Changing a minibinder against ribosomal protein uL24

A glutamate, its negative charge next to a greasy leucine, marks one strand of the site studied here. The target is large ribosomal subunit protein uL24 from Verrucomicrobiota, and the binder is a helical minibinder of 85 residues.

Target sequence: MSRKKTHVNPGDEVQVIAGNHKGKQGTVLEVHAEKEQVVVEGVRVMKKSVRRSEDNPDGGIVDKDGPIHISNVKKIKSA

Starting binder: QELALKALSERDRTMLRVLVHNLLKKSGIPVISKVREKFREAIDQGDRKAFIRLLRKYQPKGVRGKSDKEIERVADRMIEEAMAQ

Folding the sequences together gives this model.
């Protein structure tokens, strides 16, 4: 029996049911069970400074999906 | 090969998006919304040429320094893996 089971997996479609992003929906991109966090596509969009370089020409101040607490989501469709 | 991307189910397209996300992340490439959206559009539209072009542009692990034909093979393997998930 796993100590860090989660109710969602990457690829699942979830709805945000609590917190600052309540009402949003999206696909789970990452699950970090140890931090009790998930990254959901398009839910918590954060500004981040990313260094522009030959390997990352789209750098600068950009939008990136950030984590939310896993308890704030419920699965609506398994992948 | 061109038919493979267009033939993917909605589930397989979702899994391919997740595989791309993980590949970019483990390659040290920041998975910003703009990059993610470009891959999502290519995958959702079944646009194989766009998908391969994006792989060539961002140079994740397994693509860097490869010929166009080798990049096409990488794309095909990713599509096959998504279907096998």
């Amino acid at each position: 029996m796993s100590r860090k089971k989660t109710h969602v997996n990457p690829g699942d479609e979830v709805q945000v049911i609590a917190g600052n992003h309540k009402g949003k929906q999206g696909t789970v991109l990452e699950v970090h069970a140890e931090k009790e966090q998930v990254v959901v596509e398009g839910v918590r969009v954060m500004k981040k400074s990313v260094r522009r370089s030959e390997d990352n020409p789209d750098g600068g101040i950009v939008d990136k999906d950030g984590p939310i607490h896993i308890s704030n989501v419920k699965k609506i469709k398994s992948a | 090969q061109e038919l493979a991307l267009k033939a993917l189910s909605e589930r397989d397209r979702t899994m391919l998006r997740v595989l791309v996300h993980n590949l970019l992340k483990k390659s040290g490439i920041p998975v910003i919304s703009k990059v993610r959206e470009k891959f999502r559009e290519a995958i959702d539209q079944g646009d194989r040429k766009a998908f391969i072009r994006l792989l060539r542009k961002y140079q994740p692990k397994g693509v860097r320094g490869k010929s166009d034909k080798e990049i096409e093979r990488v794309a095909d393997r990713m599509i096959e893996e998504a279907m096998a998930q």

Nothing here is measured: the structures are computed, and the effect of each change is inferred from how a model rates the interface. Each design is compared with the working design, the best so far. Residues belong to the binder unless identified as the target's.

1. Which way does predicted affinity move with His21 to Asn and Arg40 to Ser? His21, in helix 1, lies against target Leu29 and Glu30 and hydrogen-bonds to the latter; Arg40, in helix 2, forms a salt bridge with target Glu41. Result: Downward, so the starting binder remains the working design. Asn21 keeps the hydrogen bond but not the packing, and Ser40 hardly reaches target Glu41. Either loss could be responsible, although Arg36 gains contact with target Leu29.

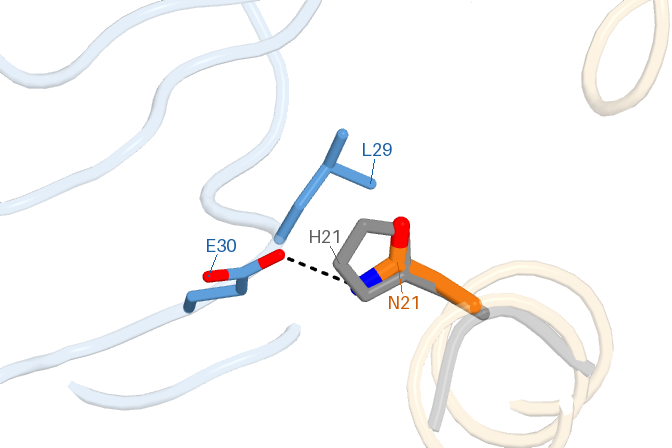
His21 to Asn beside target Leu29 and Glu30, with the old side chain gray, the new one orange and target residues blue, as in all close-ups. Dashes in these pictures mark polar contacts in a single prediction; some don't hold up in repeat predictions, and the text doesn't count them.

2. Would Arg11 to Met and Tyr58 to Lys be worth keeping? Arg11, in helix 1, rests on target Ala79 and hydrogen-bonds to its backbone; Tyr58, in helix 3, has no lasting target contact. Result: No, predicted binding declines. Met11 loses hold of the target, while Lys58 gains a salt bridge with target Asp58. The new charge pair evidently does not make up for what the changes cost.

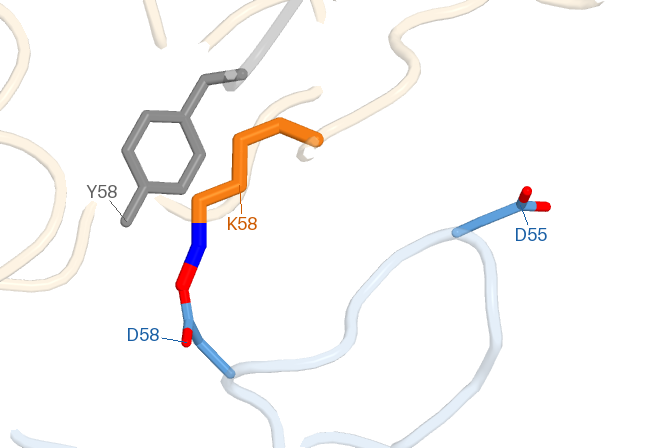
Tyr58 to Lys, with target Asp55 and Asp58.

3. Would Asn22 to Arg and Val31 to Asn count as affinity-maturing? Asn22, in helix 1, only grazes target Leu29, and Val31, in the following loop, only grazes target Lys64. Result: Yes, predicted affinity matures, and this becomes the working design. Arg22 just brushes target Pro10, while Asn31 settles on target Val62. Arg36 gains target Leu29, Ile32 leaves target Val62, and Ser33 loses its backbone-to-backbone hydrogen bond with target Asp63. The loop may sit better, or the added positive charge may suit this acidic site.

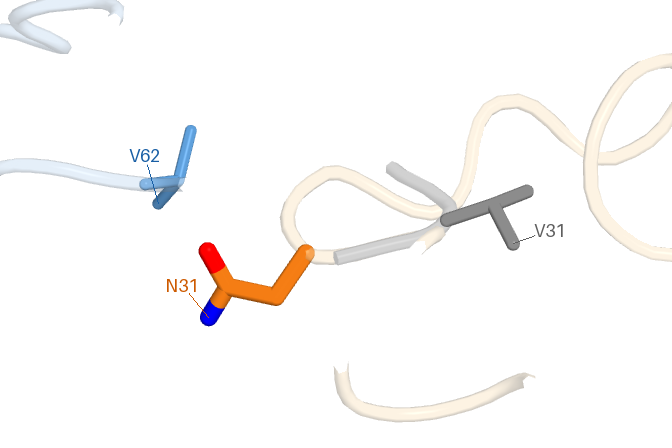
Val31 to Asn beside target Val62, with the old binder laid onto the new pose.

4. How do His21 to Leu and Arg22 to Tyr alter recognition of the target? His21 contacts target Leu29 and Glu30, whereas Arg22 scarcely meets target Pro10. Result: Predicted recognition worsens sharply. The model cannot place this binder reliably. Leucine offers no hydrogen bond to target Glu30, a plausible cause, though losing the charge at position 22 may also matter.

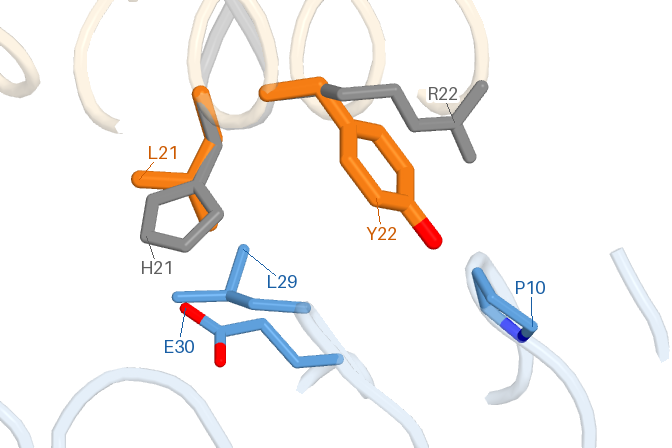
His21 to Leu and Arg22 to Tyr, laid onto the earlier pose, with target Pro10, Leu29 and Glu30.

5. Do Arg11 to Phe and Asn31 to Val weaken the interaction? Arg11 now simply rests on target Ala79, and Asn31 on target Val62. Result: Yes, the predicted interaction weakens greatly. Phe11 still touches target Ala79, but Val31 only skims target Lys64, and Ile32 and Ser33 regain their earlier contacts. That reversal suggests the arrangement with Asn31 is preferable, although Phe11 may share the blame.

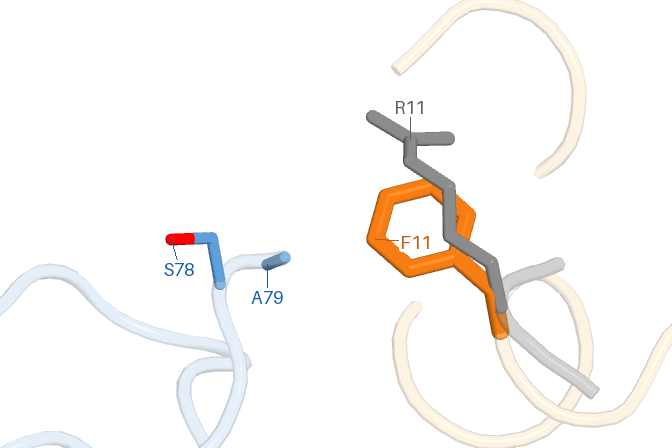
Arg11 to Phe, with target Ser78 and Ala79.

6. Can Lys25 to Ala and Arg40 to Glu be regarded as beneficial for engaging the target? Lys25, in helix 1, packs against target Glu30 and forms a salt bridge with it; Arg40 now sits at the fringe of target Glu41. Result: No, they are predicted to be highly detrimental. No dependable pose emerges. The pair removes one attraction and puts an acid near another acid, probably a poor match for this surface.

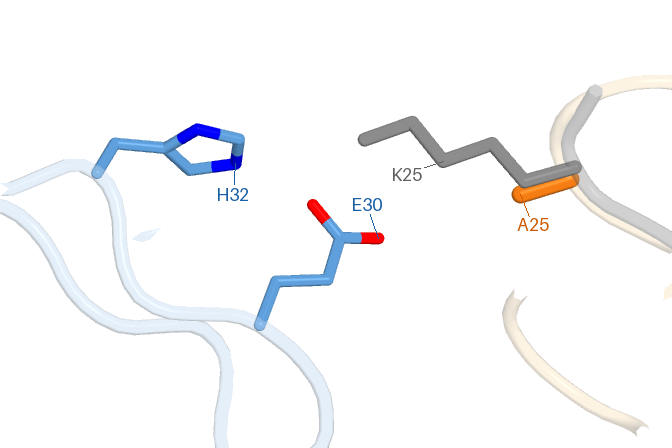
Lys25 to Ala, laid onto the earlier pose, with target Glu30 and His32.

7. In which direction do His21 to Arg and Gly28 to Asn move predicted affinity? His21 touches target Leu29 and Glu30; Gly28, in the loop, has no regular target contact. Result: Steeply downward. The binder's placement becomes uncertain. Arginine could in principle pair with a glutamate, but it may fit less well than the compact ring, or the loop may need glycine's flexibility.

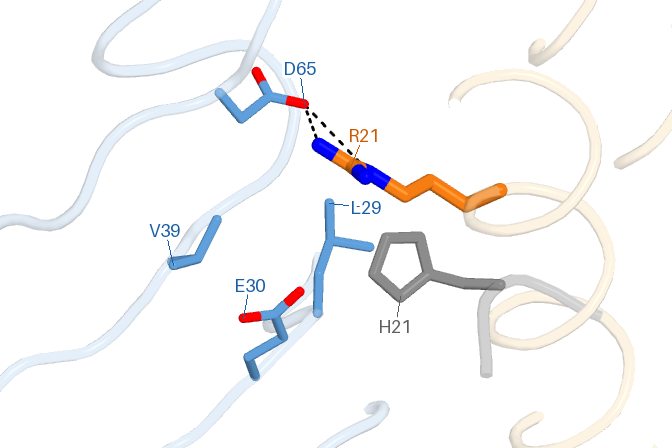
His21 to Arg, with target Leu29, Glu30, Val39 and Asp65.

8. If Ser33 to Ile and Glu80 to Arg were adopted, would they be worth keeping? Ser33, in helix 2, touches target Asp63 and hydrogen-bonds to its backbone and to target Asp65; Glu80, in helix 4, makes no consistent contact. Result: Yes, predicted binding improves, and both enter the working design. Ile33 lies across target Asp63, Lys64 and Asp65, while Arg80 stays out of contact. Val18 slips off target Pro10, and Arg36 off target Leu29. Broader packing along the strand may outweigh serine's hydrogen bonds, though the charge reversal could help from a distance.

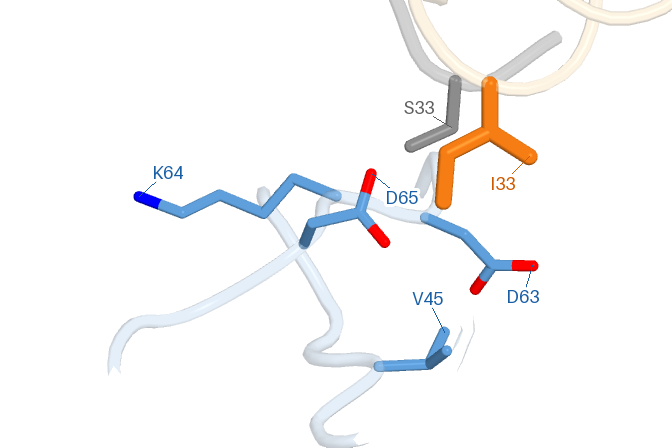
Ser33 to Ile, with target Val45, Asp63, Lys64 and Asp65.

9. Would His21 to Glu and Ile33 to Gln mature affinity? His21 sits on target Leu29 and Glu30, and Ile33 spans target Asp63 through Asp65. Result: No, predicted affinity erodes severely. The model finds no convincing arrangement. Glu21 would probably repel target Glu30, and the flexible, polar Gln33 may cover the strand less well.

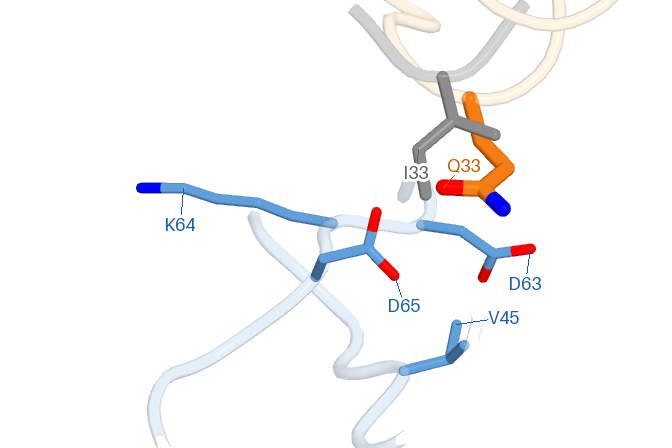
Ile33 to Gln, with target Val45, Asp63, Lys64 and Asp65.

10. What do His21 to Val and Lys25 to Ser do to recognition? Both original side chains hold target Glu30, and His21 also touches target Leu29. Result: Predicted recognition worsens. Val21 keeps only target Leu29, Ser25 loses contact, and the binder shifts. Met15, Val18 and Arg22 gain contacts, while Pro30, Asn31 and Ile33 lose some. Releasing target Glu30 seems to remove an anchor for the pose.

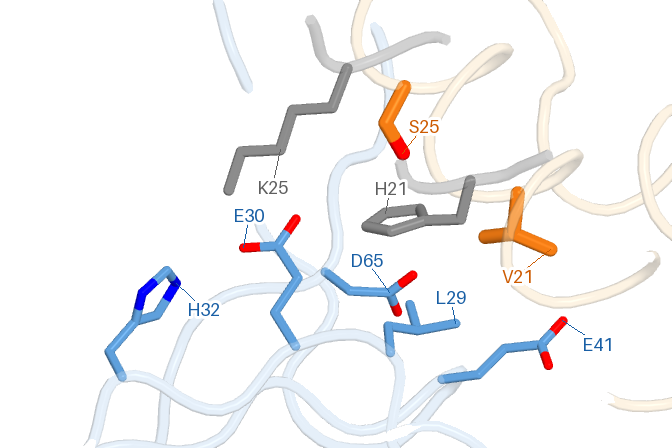
His21 to Val and Lys25 to Ser, with target Leu29, Glu30, His32, Glu41 and Asp65.

11. Is the interaction weakened by Thr14 to Asn and Arg36 to Ile? Thr14, in helix 1, lies on target Gly11; Arg36, in helix 2, packs against target Glu41 and forms salt bridges with it and target Asp65. Result: Yes, it is predicted to weaken. Asn14 hydrogen-bonds to target Glu13 and touches target Thr27, but Ile36 hardly meets target Glu41. The lost salt bridges likely outweigh the new contacts.

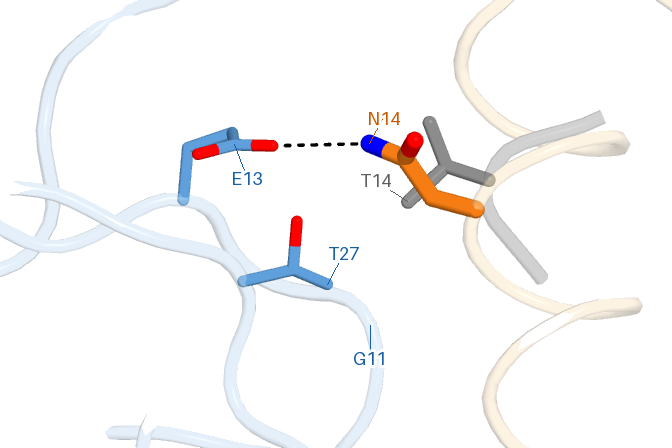
Thr14 to Asn, with target Gly11, Glu13 and Thr27.

12. Do Arg17 to Lys and Asn31 to Phe benefit engagement? Arg17, in helix 1, hydrogen-bonds to target Thr27 and forms a salt bridge with target Glu41; Asn31 touches target Val62. Result: No, they are predicted to be detrimental. Phe31 retains its neighbour, but Lys17 holds neither partner. Charge alone appears insufficient at position 17, where arginine's longer reach and forked tip can serve two residues.

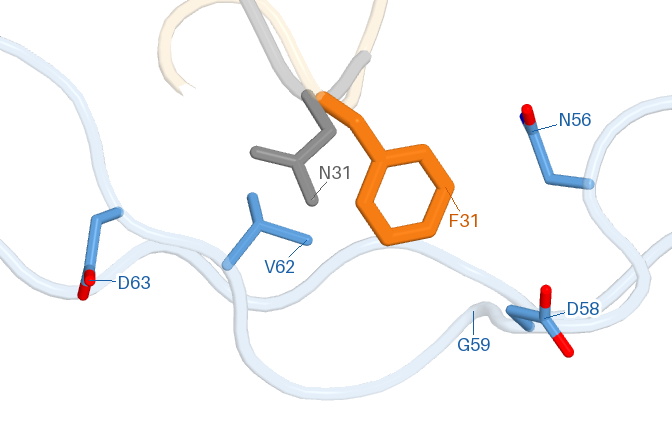
Asn31 to Phe, with target Asn56, Asp58, Gly59, Val62 and Asp63.

13. Where does predicted affinity go with Met15 to Ile and Ile33 to Val? Met15, in helix 1, brushes target Pro10, Gly11 and Ala79; Ile33 covers target Asp63 through Asp65. Result: Essentially nowhere, so the working design stands. Ile15 rests on target Ala79, and Val33 keeps target Asp63 and Lys64 but not Asp65. Val18 and Arg36 regain packing contacts, so small gains and losses may cancel.

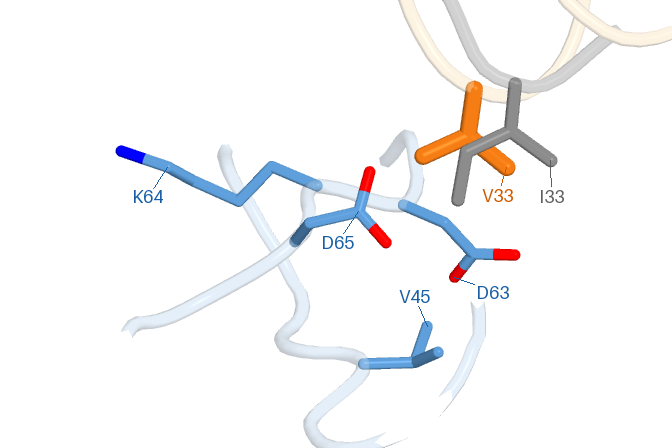
Ile33 to Val, with target Val45, Asp63, Lys64 and Asp65.

14. Are Val18 to Ile and Pro30 to His worth adopting? Val18, in helix 1, lightly touches target Pro10, Gly11 and Thr27 through Leu29; Pro30, in the loop, rests on target Val50. Result: Not especially; predicted binding barely changes. Ile18 packs against target Gly11 and Leu29, and His30 keeps target Val50. Both positions seem to tolerate a larger side chain without clear reward.

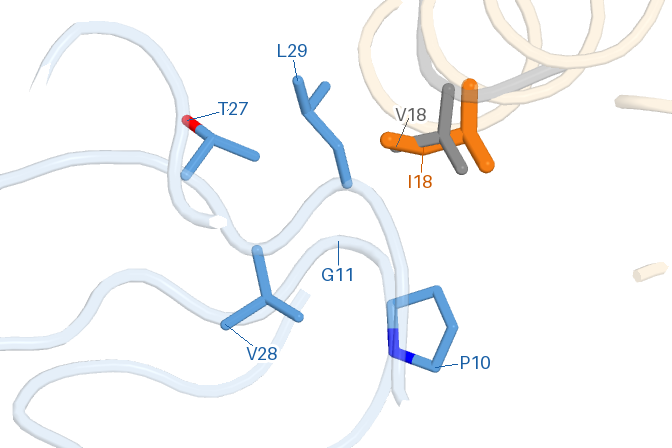
Val18 to Ile, with target Pro10, Gly11, Thr27, Val28 and Leu29.

15. Would Glu2 to Tyr and Ile29 to Val be considered affinity-maturing? Both sit in loops without persistent target contacts. Result: No, predicted affinity stays flat. Neither replacement engages the target, which probably explains the indifference.

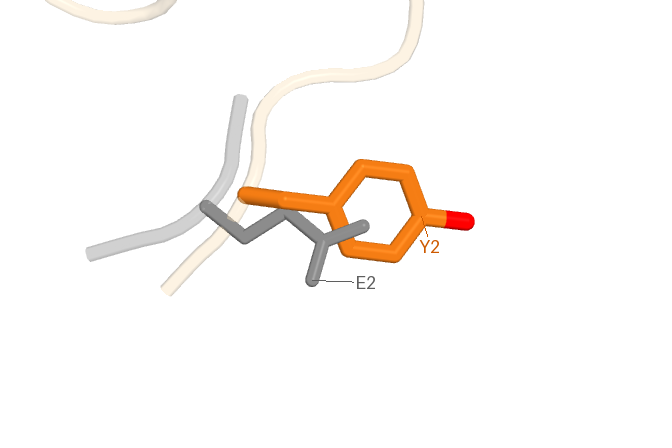
Glu2 to Tyr, with no target residue close enough to be drawn.

16. How does recognition respond to Arg11 to Gly and Glu37 to Asn? Arg11 leans on target Ala79, and Glu37, in helix 2, lies near the like charge of target Glu41. Result: Predicted recognition is about the same. Gly11 skims target Ala79, which Met15 now packs against, and Asn37 skims target Glu41. Arg11 may be dispensable, or relief of the repulsion may offset its loss.

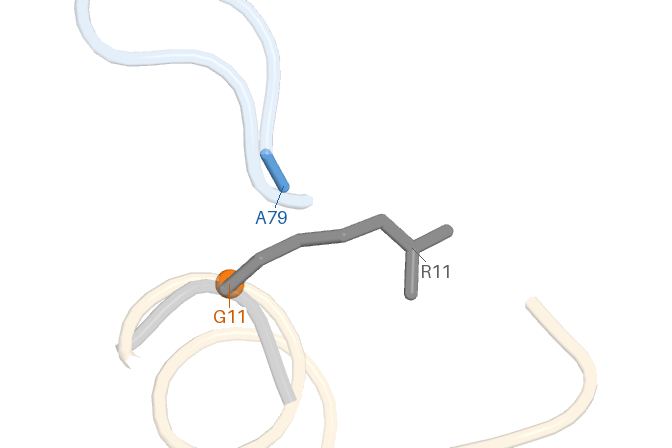
Arg11 to Gly, with target Ala79.

17. Do Thr14 to Glu and His21 to Lys loosen the interaction? Thr14 sits against target Gly11, and His21 against target Leu29 and Glu30. Result: Yes, it is predicted to weaken markedly. No trustworthy pose is found. Lysine may be a poor substitute for the ring's packing, and Glu14 brings negative charge toward target Glu13.

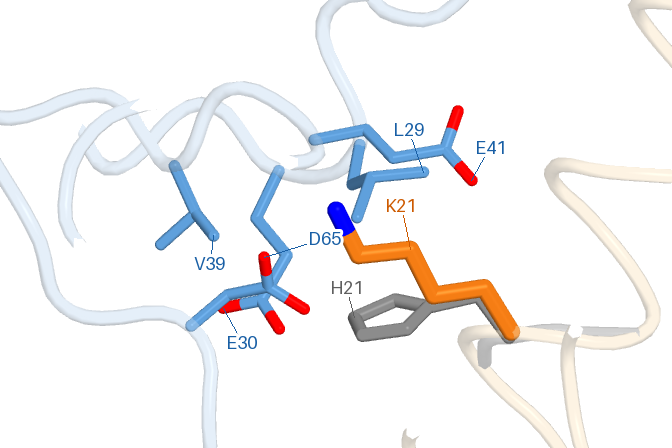
His21 to Lys, laid onto the earlier pose, with target Leu29, Glu30, Val39, Glu41 and Asp65.

18. Can Lys25 to Ala and Ile33 to Leu be called beneficial? Lys25 pairs with target Glu30, and Ile33 lies along target Asp63 through Asp65. Result: No, the predicted effect is detrimental. Ala25 scarcely reaches target Glu30, and Leu33 keeps only target Asp63, so both changes may contribute. The decline is milder than in design 6, hinting that Glu40 added to the damage there.

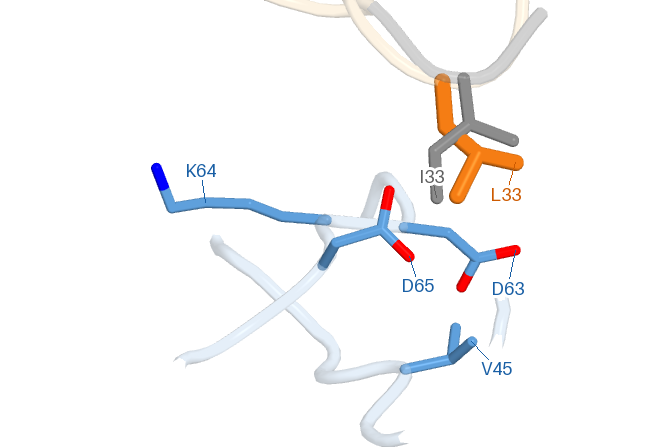
Ile33 to Leu, with target Val45, Asp63, Lys64 and Asp65.

19. Which way do His21 to Tyr and Ile33 to Arg move predicted affinity? His21 packs on target Leu29 and Glu30, hydrogen-bonding to the latter, and Ile33 covers target Asp63 through Asp65. Result: Downward. Tyr21 reproduces histidine's contacts, while Arg33 keeps isoleucine's and adds target Val45 and a salt bridge with target Asp65. The contacts do not explain the decline.

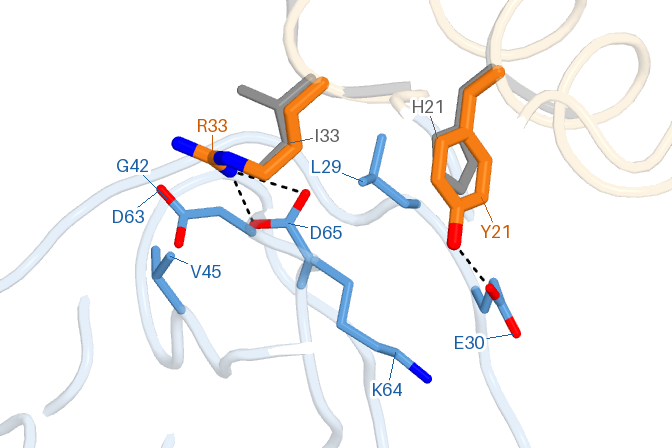
His21 to Tyr and Ile33 to Arg, with target Leu29, Glu30, Gly42, Val45, Asp63, Lys64 and Asp65.

The best overall is design 8, which carries Asn22 to Arg, Val31 to Asn, Ser33 to Ile and Glu80 to Arg. Its interface is modelled with confidence, and it is predicted to bind far better than the starting binder.

Final binder: QELALKALSERDRTMLRVLVHRLLKKSGIPNIIKVREKFREAIDQGDRKAFIRLLRKYQPKGVRGKSDKEIERVADRMIREAMAQ

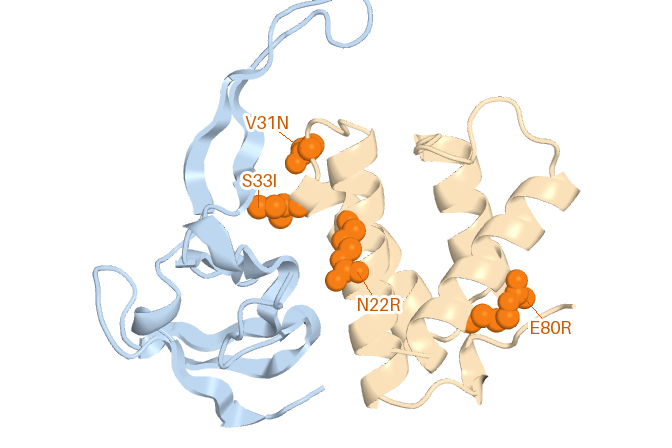
The whole final complex, with the target pale blue, the binder pale orange and side chains that differ from the start as orange spheres.

What does this target want from a binder? Because changes came in pairs, individual preferences remain inferences. The predictions favor meeting the target's acids with well-placed partners: His21 and Lys25 at target Glu30, Arg17 at target Thr27 and Glu41, and Arg36 at target Glu41 and Asp65. Histidine supplies both ring packing and a hydrogen bond, and every design replacing it fares worse.

They also favor Asn31 against target Val62 and a side chain branched near the backbone at position 33, isoleucine or perhaps valine, along target Asp63 and Lys64. Thr14 and Pro30 add packing, while positions 2, 15, 18, 29 and 30 tolerate the replacements tried. The predictions discourage adding acids near the target's glutamates, shortening the basic side chains at 17, 25 and 36, and assuming that an extra contact or salt bridge makes a better design.